# Side-chain chemistry at an antibody–antitoxin interface

How can an antibody grip a surface where charged and greasy groups lie side by side? The site on this Rhodococcus antitoxin is largely helical, bordered by loop and strand residues. A binder must cover its nonpolar patches without leaving polar groups stripped of water and lacking partners.

Target sequence: MLTYPEELSVTVRRVQDTIERIVGNGSVHGIRISVTPTGRIVALEIPPEAYNWSPDVLATRITAAHDLASADADEQARYARVELADDLRIRRIVSGIGQR

Starting antibody Fv: VH: EVQLVESGAEVKKPGSSVKVSCKASGGTFRLLIITWVRQAPGQGLEWVGGFRIMRGTANYAQKFQGRVTITADESTSTAYMELTSLTSEDTAVYYCARLDLATLDGLDPWGQGTLVTVSS VL: DIQLTQSPSSLSASVGDRVTITCQASQDLSDDVNWYQQKPGKAPNLLIYDAYYLHTGVPSRFRGSGSGTDFTFTISSLQPEDIATYYCQQEGLYTATFGQGTRLEIK

Predicted complex (target, then binder):
């Protein structure tokens, strides 16, 4: 049976693995971007209508889609971290630090 | 419903500075670009600069570069525009306006405007 | 910086008339022009984005067209409530450069 420090290490690794698999998505004017929580782009889709846009507008819309995707990834990561915090509270109670 | 509410009118002396606030309610503040536009009495609209909340970055019209600073405070959902070295030519109504990153459909809504009067 | 030149600077028209305002850009903007209406003492209101799309709630008598350097704003049948100043605006990366405005009056 794992000790509390070893069980904590497994829980932290599980949540880190979950976060590393997160993909946030954003879309604006047909631009679609998928990013990791660090902001790394893993997918980019530019619609045919973009041929009609100025370079400045294209750049703005790509950047906006990236920001939306990043916000989505951040929200998913926030839920994963909340899950970790709740799990650590339960483990402290069970382990006898807050035995009751 | 998204609303932008600006700070009250100001009277300033030449050479001083002014800082106008723009409080956003409704929507998601970090997904906004807050744009500042001014209008001198009887004149047209003039872009001053904009601030992208999520990136924490500003862009300024060349005319104002070096005299303007645009910032935001996410905790209060408030953007600020500070203009320094004021002259009588800076007398205008200063508007903030919102560009929502989710749509990028132009500036909507606008604040009610802040009259800044620069006189000796 | 980009420059936008509106024509005419002012005009008068009768209720029911077709009104046309033009906006010429100093460089190719593709479709990236918005149009605003400003009534005296009020903040501007967005009417048209990306040269031709009506903003939500804007009456269908308003229309935009054009691309590149030449853009046109049309009111198909002028109404009394359309007295205002109209502005074209360049949409770009963080920018909001405006034309000088066109003041519209009813005869």
């Amino acid at each position: 049976m794992l000790t509390y420090p070893e069980e904590l290490s497994v829980t932290v690794r599980r949540v880190q693995d979950t976060i590393e698999r997160i993909v946030g998505n954003g879309s604006v004017h047909g631009i679609r971007i998928s990013v990791t929580p660090t902001g790394r782009i893993v997918a980019l889709e530019i619609p045919p209508e973009a041929y009609n846009w100025s370079p400045d507008v294209l750049a703005t819309r790509i950047t906006a889609a990236h920001d939306l995707a990043s916000a989505d990834a951040d929200e998913q990561a926030r839920y994963a971290r909340v899950e970790l915090a709740d799990d650590l509270r339960i483990r402290r109670i069970v382990s006898g630090i807050g035995q009751r | 419903e998204v609303q932008l509410v600006e700070s009250g009118a100001e009277v300033k002396k030449p050479g001083s500075s002014v800082k106008v606030s723009c409080k956003a309610s409704g929507g998601t503040f970090r997904l906004l670009i807050i744009t500042w536009v001014r209008q001198a009495p009887g004149q047209g609209l003039e872009w001053v600069g904009g601030f992208r909340i999520m990136r924490g970055t500003a862009n300024y019209a060349q005319k104002f570069q070096g005299r303007v600073t645009i910032t935001a405070d996410e905790s209060t959902s408030t953007a600020y525009m500070e203009l320094t070295s004021l002259t009588s030519e800076d007398t205008a109504v200063y508007y903030c306006a919102r560009l929502d990153l989710a749509t990028l459909d132009g500036l909507d809504p606008w604040g009610q405007g802040t009259l800044v009067t620069v006189s000796s | 910086d980009i420059q936008l030149t509106q024509s005419p600077s002012s005009l008068s028209a009768s209720v029911g008339d077709r009104v046309t305002i033009t906006c010429q850009a100093s460089q190719d903007l593709s479709d990236d022009v918005n149009w605003y209406q400003q009534k005296p003492g009020k903040a501007p209101n967005l009417l048209i984005y990306d040269a031709y799309y009506l903003h939500t709630g804007v009456p269908s008598r308003f229309r935009g067209s054009g691309s590149g350097t030449d853009f046109t704003f049309t009111i198909s049948s002028l109404q009394p409530e359309d007295i205002a100043t109209y502005y074209c605006q360049q949409e770009g990366l963080y920018t909001a450069t405006f034309g000088q405005g066109t003041r519209l009056e009813i005869k």

Every structure and binding outcome here comes from computation, not experiment. Antibody residues are labelled HC (heavy chain) or LC (light chain), and unlabelled residues belong to the target. Numbering is sequential along each chain. Each step modifies the template, the best design so far, and is compared with it.

## 1. HC Leu101 to Asp, LC Asp31 to Thr

With these two changes, predicted affinity decreases. In the template, HC Leu101 in CDR-H3 lies against target Asp67, while LC Asp31 has no stable contact. The variant cannot be placed reliably. A carboxylate beside Asp67 plausibly causes repulsion, although the paired changes prevent firm attribution. The starting design remains the template.

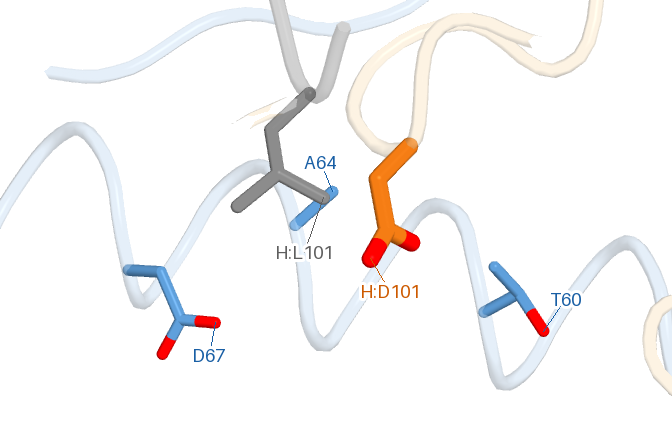
HC Leu101 to Asp near target Thr60, Ala64 and Asp67, with the old side chain gray, the new one orange and target residues blue. These views use one predicted model apiece and draw its polar contacts as dashes; the discussion ignores those that don't recur across predictions.

## 2. HC Arg30 to Trp

This change is predicted to weaken binding. HC Arg30 in CDR-H1 forms a salt bridge with Asp74 on the target helix. A neutral indole cannot replace that charge pairing, which may explain why no dependable binding geometry emerges. Arginine stays.

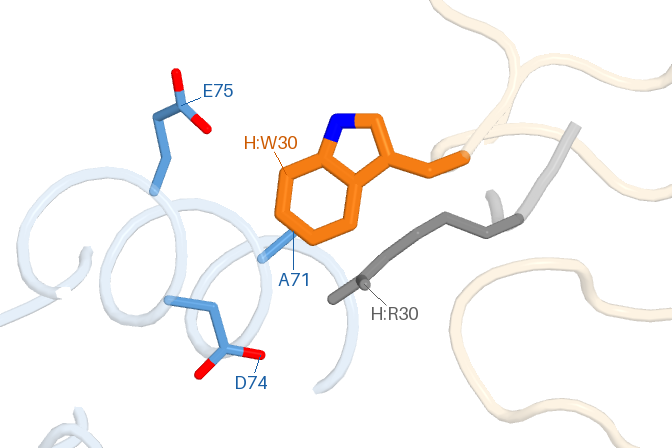
HC Arg30 to Trp, with target Ala71, Asp74 and Glu75.

## 3. HC Leu31 to Trp, LC Leu29 to Lys

The modelled interface deteriorates. HC Leu31 makes a hydrophobic contact with target Leu68, whereas LC Leu29 has no consistent partner. Tryptophan may be too bulky, or lysine may disturb CDR-L1; the variant's uncertain placement cannot distinguish these possibilities. Neither change is kept.

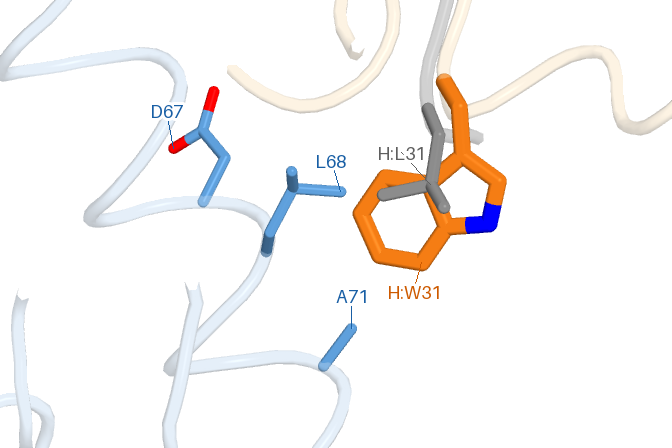
HC Leu31 to Trp, with target Asp67, Leu68 and Ala71.

## 4. HC Arg30 to Trp, LC Ser30 to Asn

The predicted effect is negative. LC Ser30 in CDR-L1 hydrogen-bonds to the backbone of target Asn52 and rests against Trp53. The variant has no trustworthy pose, but the HC change alone does the same in step 2, so we learn little about asparagine. The template stands.

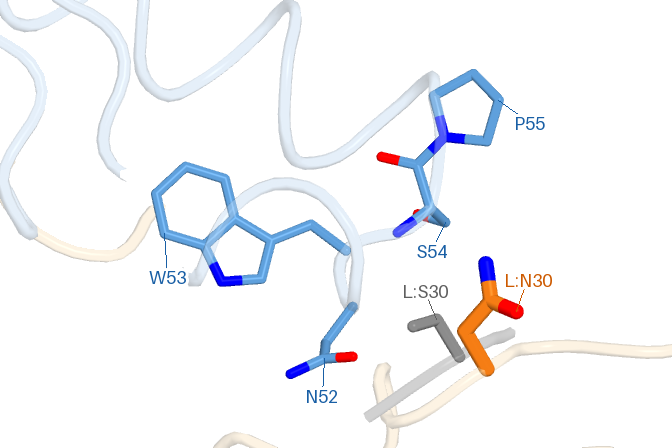
LC Ser30 to Asn, overlaid on the template's pose, with target Asn52, Trp53, Ser54 and Pro55.

## 5. HC Arg30 to Gly, LC Leu29 to Phe

Predicted affinity falls, and both changes are dropped. Glycine removes the salt bridge to Asp74, and the binding geometry becomes uncertain. Since both a large and a tiny replacement fare poorly, the missing charge is a reasonable explanation, though LC Phe29 may contribute.

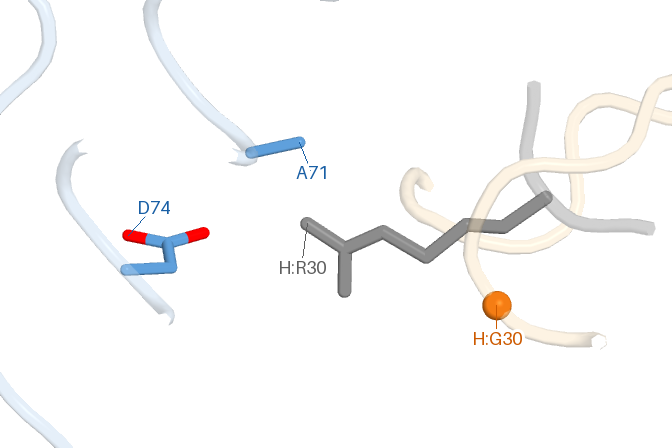
HC Arg30 to Gly, with target Ala71 and Asp74.

## 6. LC Asp50 to Leu

Here the modelled interface deteriorates. LC Asp50 in CDR-L2 forms a salt bridge with target Arg61. Leucine is similar in size but offers neither charge nor hydrogen bonds, a likely reason the variant finds no convincing pose. Aspartate is retained.

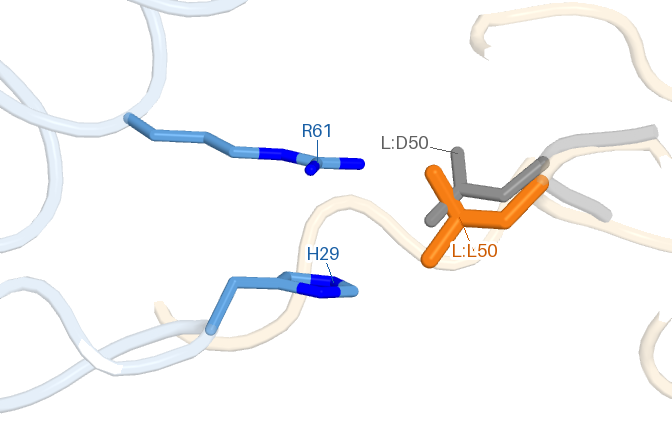
LC Asp50 to Leu, overlaid on the template's pose, with target His29 and Arg61.

## 7. HC Met54 to Ile, LC Tyr52 to Asp

Predicted affinity increases. HC Met54 in CDR-H2 covers target Asp67, Ser70 and Ala71; isoleucine keeps Asp67 and Ala71. LC position 52 has no steady contact before or after, and LC Ser30 loses its packing against Trp53. The contacts do not explain the gain, although a less flexible isoleucine might cost less entropy to bind. Both changes enter the template.

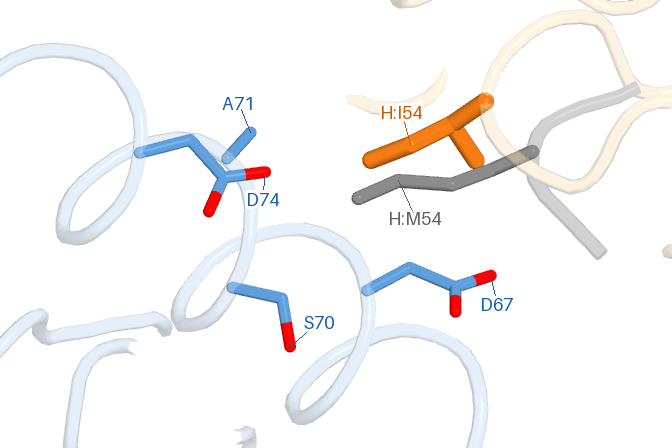
HC Met54 to Ile, with target Asp67, Ser70, Ala71 and Asp74.

## 8. HC Arg55 to Thr, LC Leu29 to Trp

The predicted effect is strongly negative. HC Arg55 in CDR-H2 hydrogen-bonds to target His66 and pairs with Asp67, while LC Leu29 only grazes Val57. The variant cannot be positioned with confidence. Short, neutral threonine probably cannot replace arginine's interactions, but the bulky tryptophan could also be responsible. Both are discarded.

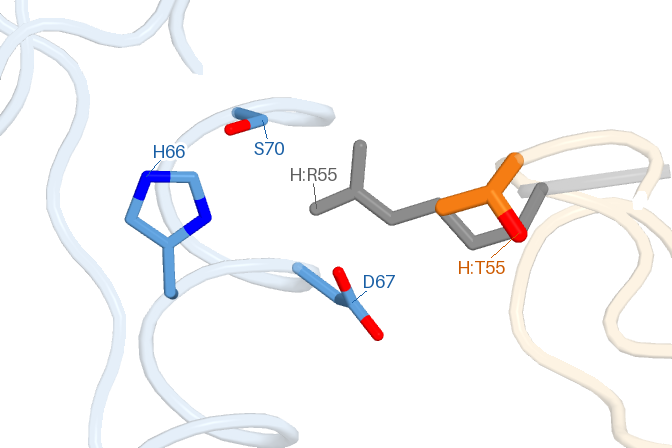
HC Arg55 to Thr, with target His66, Asp67 and Ser70.

## 9. HC Leu101 to Phe

The modelled interface deteriorates sharply. HC Leu101 now nestles against target Ala64, Asp67 and Leu68, and with phenylalanine no reliable pose remains. Together with step 1, this suggests that both shape and polarity matter: a rigid ring may not fit where a branched aliphatic chain does. Leucine stays.

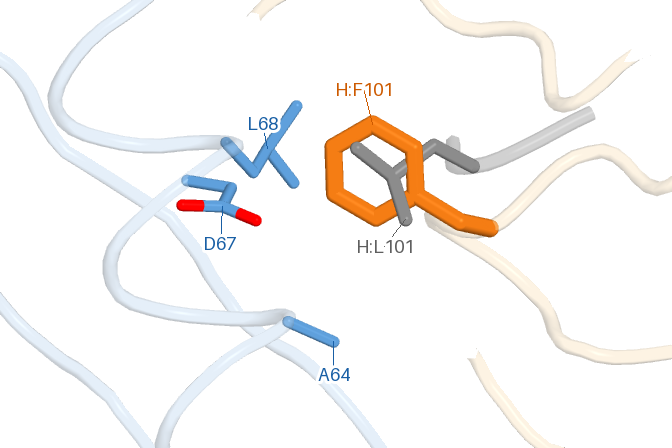
HC Leu101 to Phe, with target Ala64, Asp67 and Leu68.

## 10. LC Glu91 to Asn, LC Gly92 to Asp, LC Tyr94 to Glu

Predicted affinity is essentially unchanged by these CDR-L3 changes. LC Asp92 gains a hydrogen bond to target Thr60, LC Glu94 loses tyrosine's faint contact with Thr60 and Thr63, and LC position 91 remains unengaged. Elsewhere, HC Arg52 gains hydrogen bonds to Thr63, but HC Arg55 loses His66 and LC Leu93 loses Thr63. Gains and losses appear to cancel, and the template is kept.

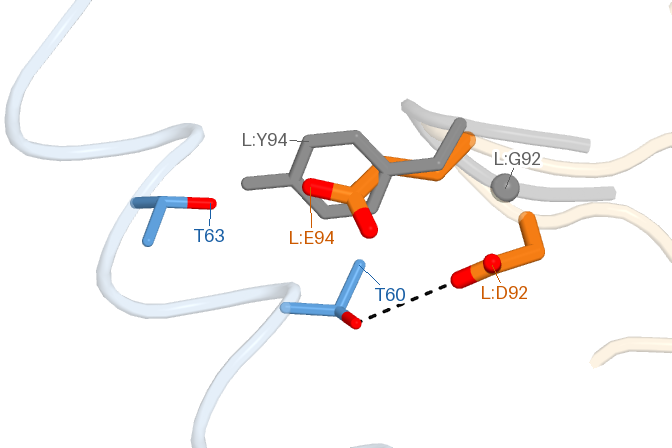
LC Gly92 to Asp and LC Tyr94 to Glu, with target Thr60 and Thr63.

## 11. HC Ala102 to Ser, LC Asp32 to Ala

The pair is predicted to strengthen binding. HC position 102 brushes target Leu68 with either side chain. LC Asp32, which bridges to Arg61 in the template, becomes an alanine that just reaches Val57 and Arg61. Meanwhile, HC Leu31 gains packing against Leu68, and LC Ser30 against Trp53. Better seating may outweigh the lost salt bridge, though neither change can be credited alone. Both are carried forward.

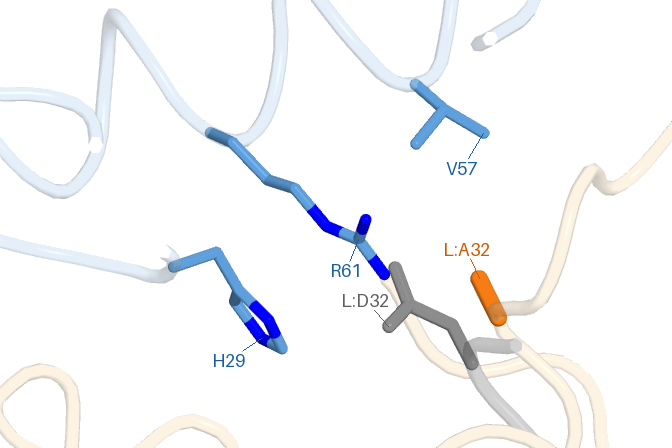
LC Asp32 to Ala, with target His29, Val57 and Arg61.

## 12. HC Leu32 to Trp, HC Thr57 to Ile, LC Gly92 to Asn

The modelled interface improves. Neither HC position holds a steady target contact before or after, and LC Asn92, like the glycine, only skims Thr60. The gains lie elsewhere: HC Arg55 hydrogen-bonds to Ser70, and HC Leu104 meets Ala64. An indirect effect on loop positioning is plausible, but its source is unresolved. All three join the template.

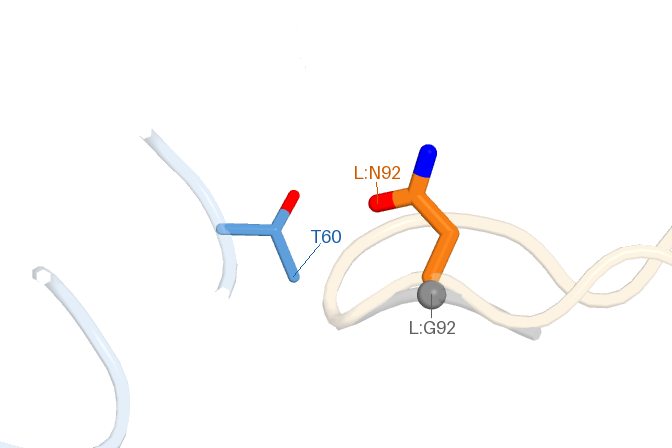
LC Gly92 to Asn, with target Thr60.

## 13. LC Ser30 to Glu

Predicted affinity decreases steeply. LC Ser30 now sits against target Trp53 and Val57 and hydrogen-bonds to the backbone of Ser54. Glutamate leaves the pose undetermined. It is longer, charged and unable to donate a side-chain hydrogen bond, so it probably suits this snug spot poorly. Serine is kept.

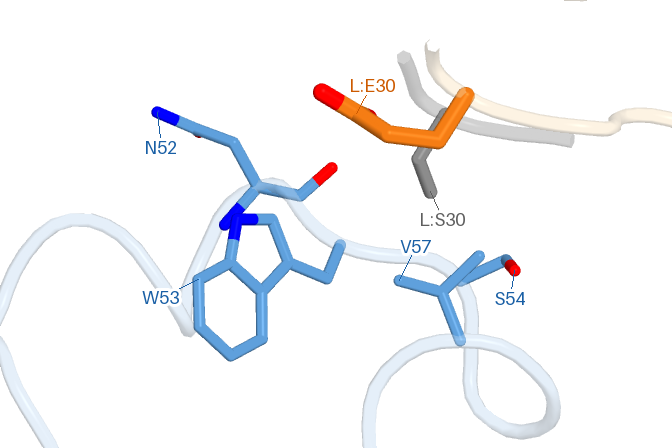
LC Ser30 to Glu, with target Asn52, Trp53, Ser54 and Val57.

## 14. HC Ile54 to Val, LC Ser30 to Ala

These changes are predicted to weaken binding greatly. HC Val54 preserves the contacts with target Asp67 and Ala71, but LC Ala30 loses the hydrogen bond and only grazes Ser54 and Val57. HC Thr103 gains a backbone hydrogen bond to His29, while HC Arg55 loses Ser70, HC Leu104 loses His29 and LC Asp28 loses packing against Ser54. The missing hydroxyl is the likelier cause, suggesting that small size is insufficient, though valine may contribute. Neither change is adopted.

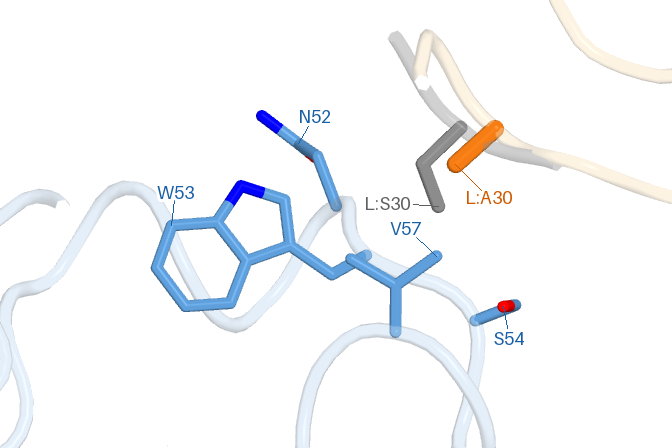
LC Ser30 to Ala, with target Asn52, Trp53, Ser54 and Val57.

## 15. LC Leu29 to Ile

The predicted effect is neutral. Leucine lightly touches target Val57, and isoleucine adds an equally marginal contact with Ser54. This peripheral position seems to tolerate an exchange of isomers, which says little about the charged and aromatic residues tried earlier. The template retains leucine.

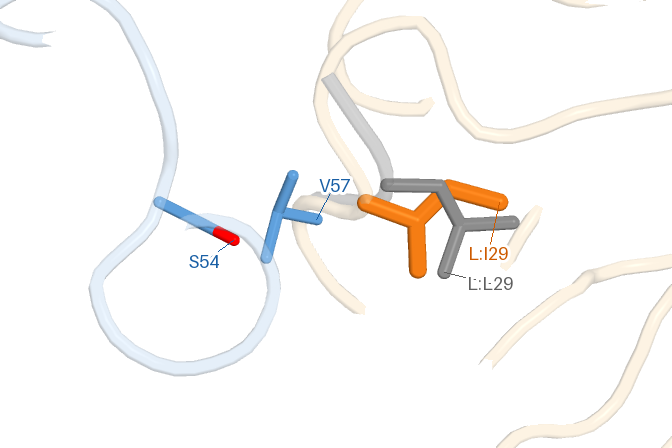
LC Leu29 to Ile, with target Ser54 and Val57.

## 16. LC Tyr94 to Phe

The predicted effect is positive. Tyrosine makes only glancing contact with target Thr60 and Thr63, whereas phenylalanine packs against both and Ala64. LC Leu93 gives up its packing on those residues and joins LC Asn92 against Asp56, and HC Leu104 gains Arg61. Without a hydroxyl to desolvate, the ring can presumably settle onto the helix's methyl groups. Tyrosine's loose contact would also explain why replacing it costs little in step 10. Phenylalanine enters the template.

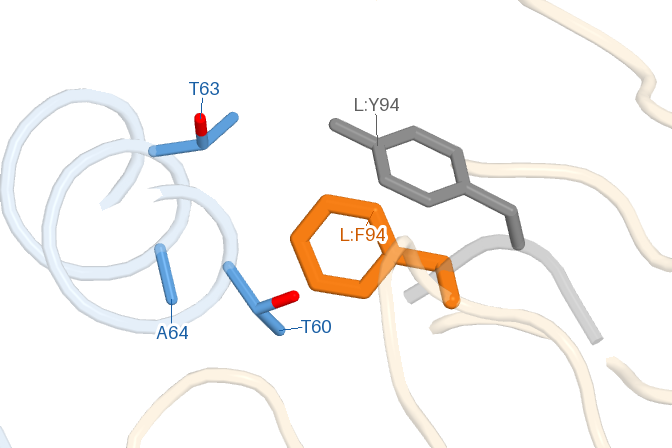
LC Tyr94 to Phe, with target Thr60, Thr63 and Ala64.

## 17. LC Asn92 to Asp

Predicted affinity decreases. LC Asn92 lies against target Asp56; aspartate instead hydrogen-bonds to Thr60. LC Leu93 shifts from Asp56 back to Thr60, Thr63 and Ala64, while HC Ser102 loses packing against Leu68 and HC Leu104 against Arg61. Repulsion from Asp56 may undo the arrangement reached in step 16, which the template of step 10 does not yet have to lose. Asparagine stays.

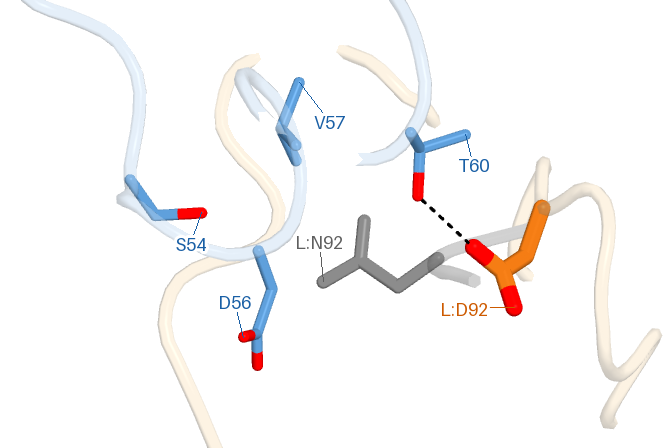
LC Asn92 to Asp, with target Ser54, Asp56, Val57 and Thr60.

## What the target asks of a binder

The best design comes from step 16, and its predicted affinity is far above the starting design's. It carries HC Trp32, Ile54, Ile57 and Ser102, together with LC Ala32, Asp52, Asn92 and Phe94, and its interface is modelled with confidence.

Final sequence: VH: EVQLVESGAEVKKPGSSVKVSCKASGGTFRLWIITWVRQAPGQGLEWVGGFRIIRGIANYAQKFQGRVTITADESTSTAYMELTSLTSEDTAVYYCARLDLSTLDGLDPWGQGTLVTVSS VL: DIQLTQSPSSLSASVGDRVTITCQASQDLSDAVNWYQQKPGKAPNLLIYDADYLHTGVPSRFRGSGSGTDFTFTISSLQPEDIATYYCQQENLFTATFGQGTRLEIK

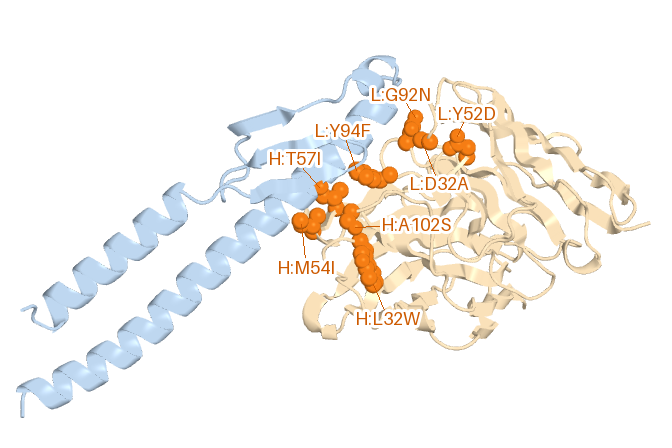
The final complex, with the target pale blue, the binder pale orange and side chains that differ from the start as orange spheres.

The predictions favor positive charge opposite the helix's acidic residues: HC Arg30 at Asp74, and HC Arg52 and Arg55 at Asp67. Near the target's Arg61 and His29 they favor carboxylates, with LC Asp31 bridging to the former and LC Asp50 now hydrogen-bonding to the latter.

The nonpolar contacts call for matched shapes. HC Leu31, Ile54, Leu101 and Leu104 supply aliphatic packing around Leu68, Ala71, Ala64 and Val28, while LC Phe94 covers Thr60, Thr63 and Ala64. At the Trp53–Ser54 loop, the predictions favor the small hydrogen-bond donor LC Ser30, and beside Asp56 the neutral LC Asn92.

They argue against removing HC Arg30's charge, making LC position 50 hydrophobic, placing a ring at HC position 101, or putting a carboxylate at LC position 30. The same caution applies to acidic side chains directly facing target Asp56 or Asp67, even where they could add a hydrogen bond.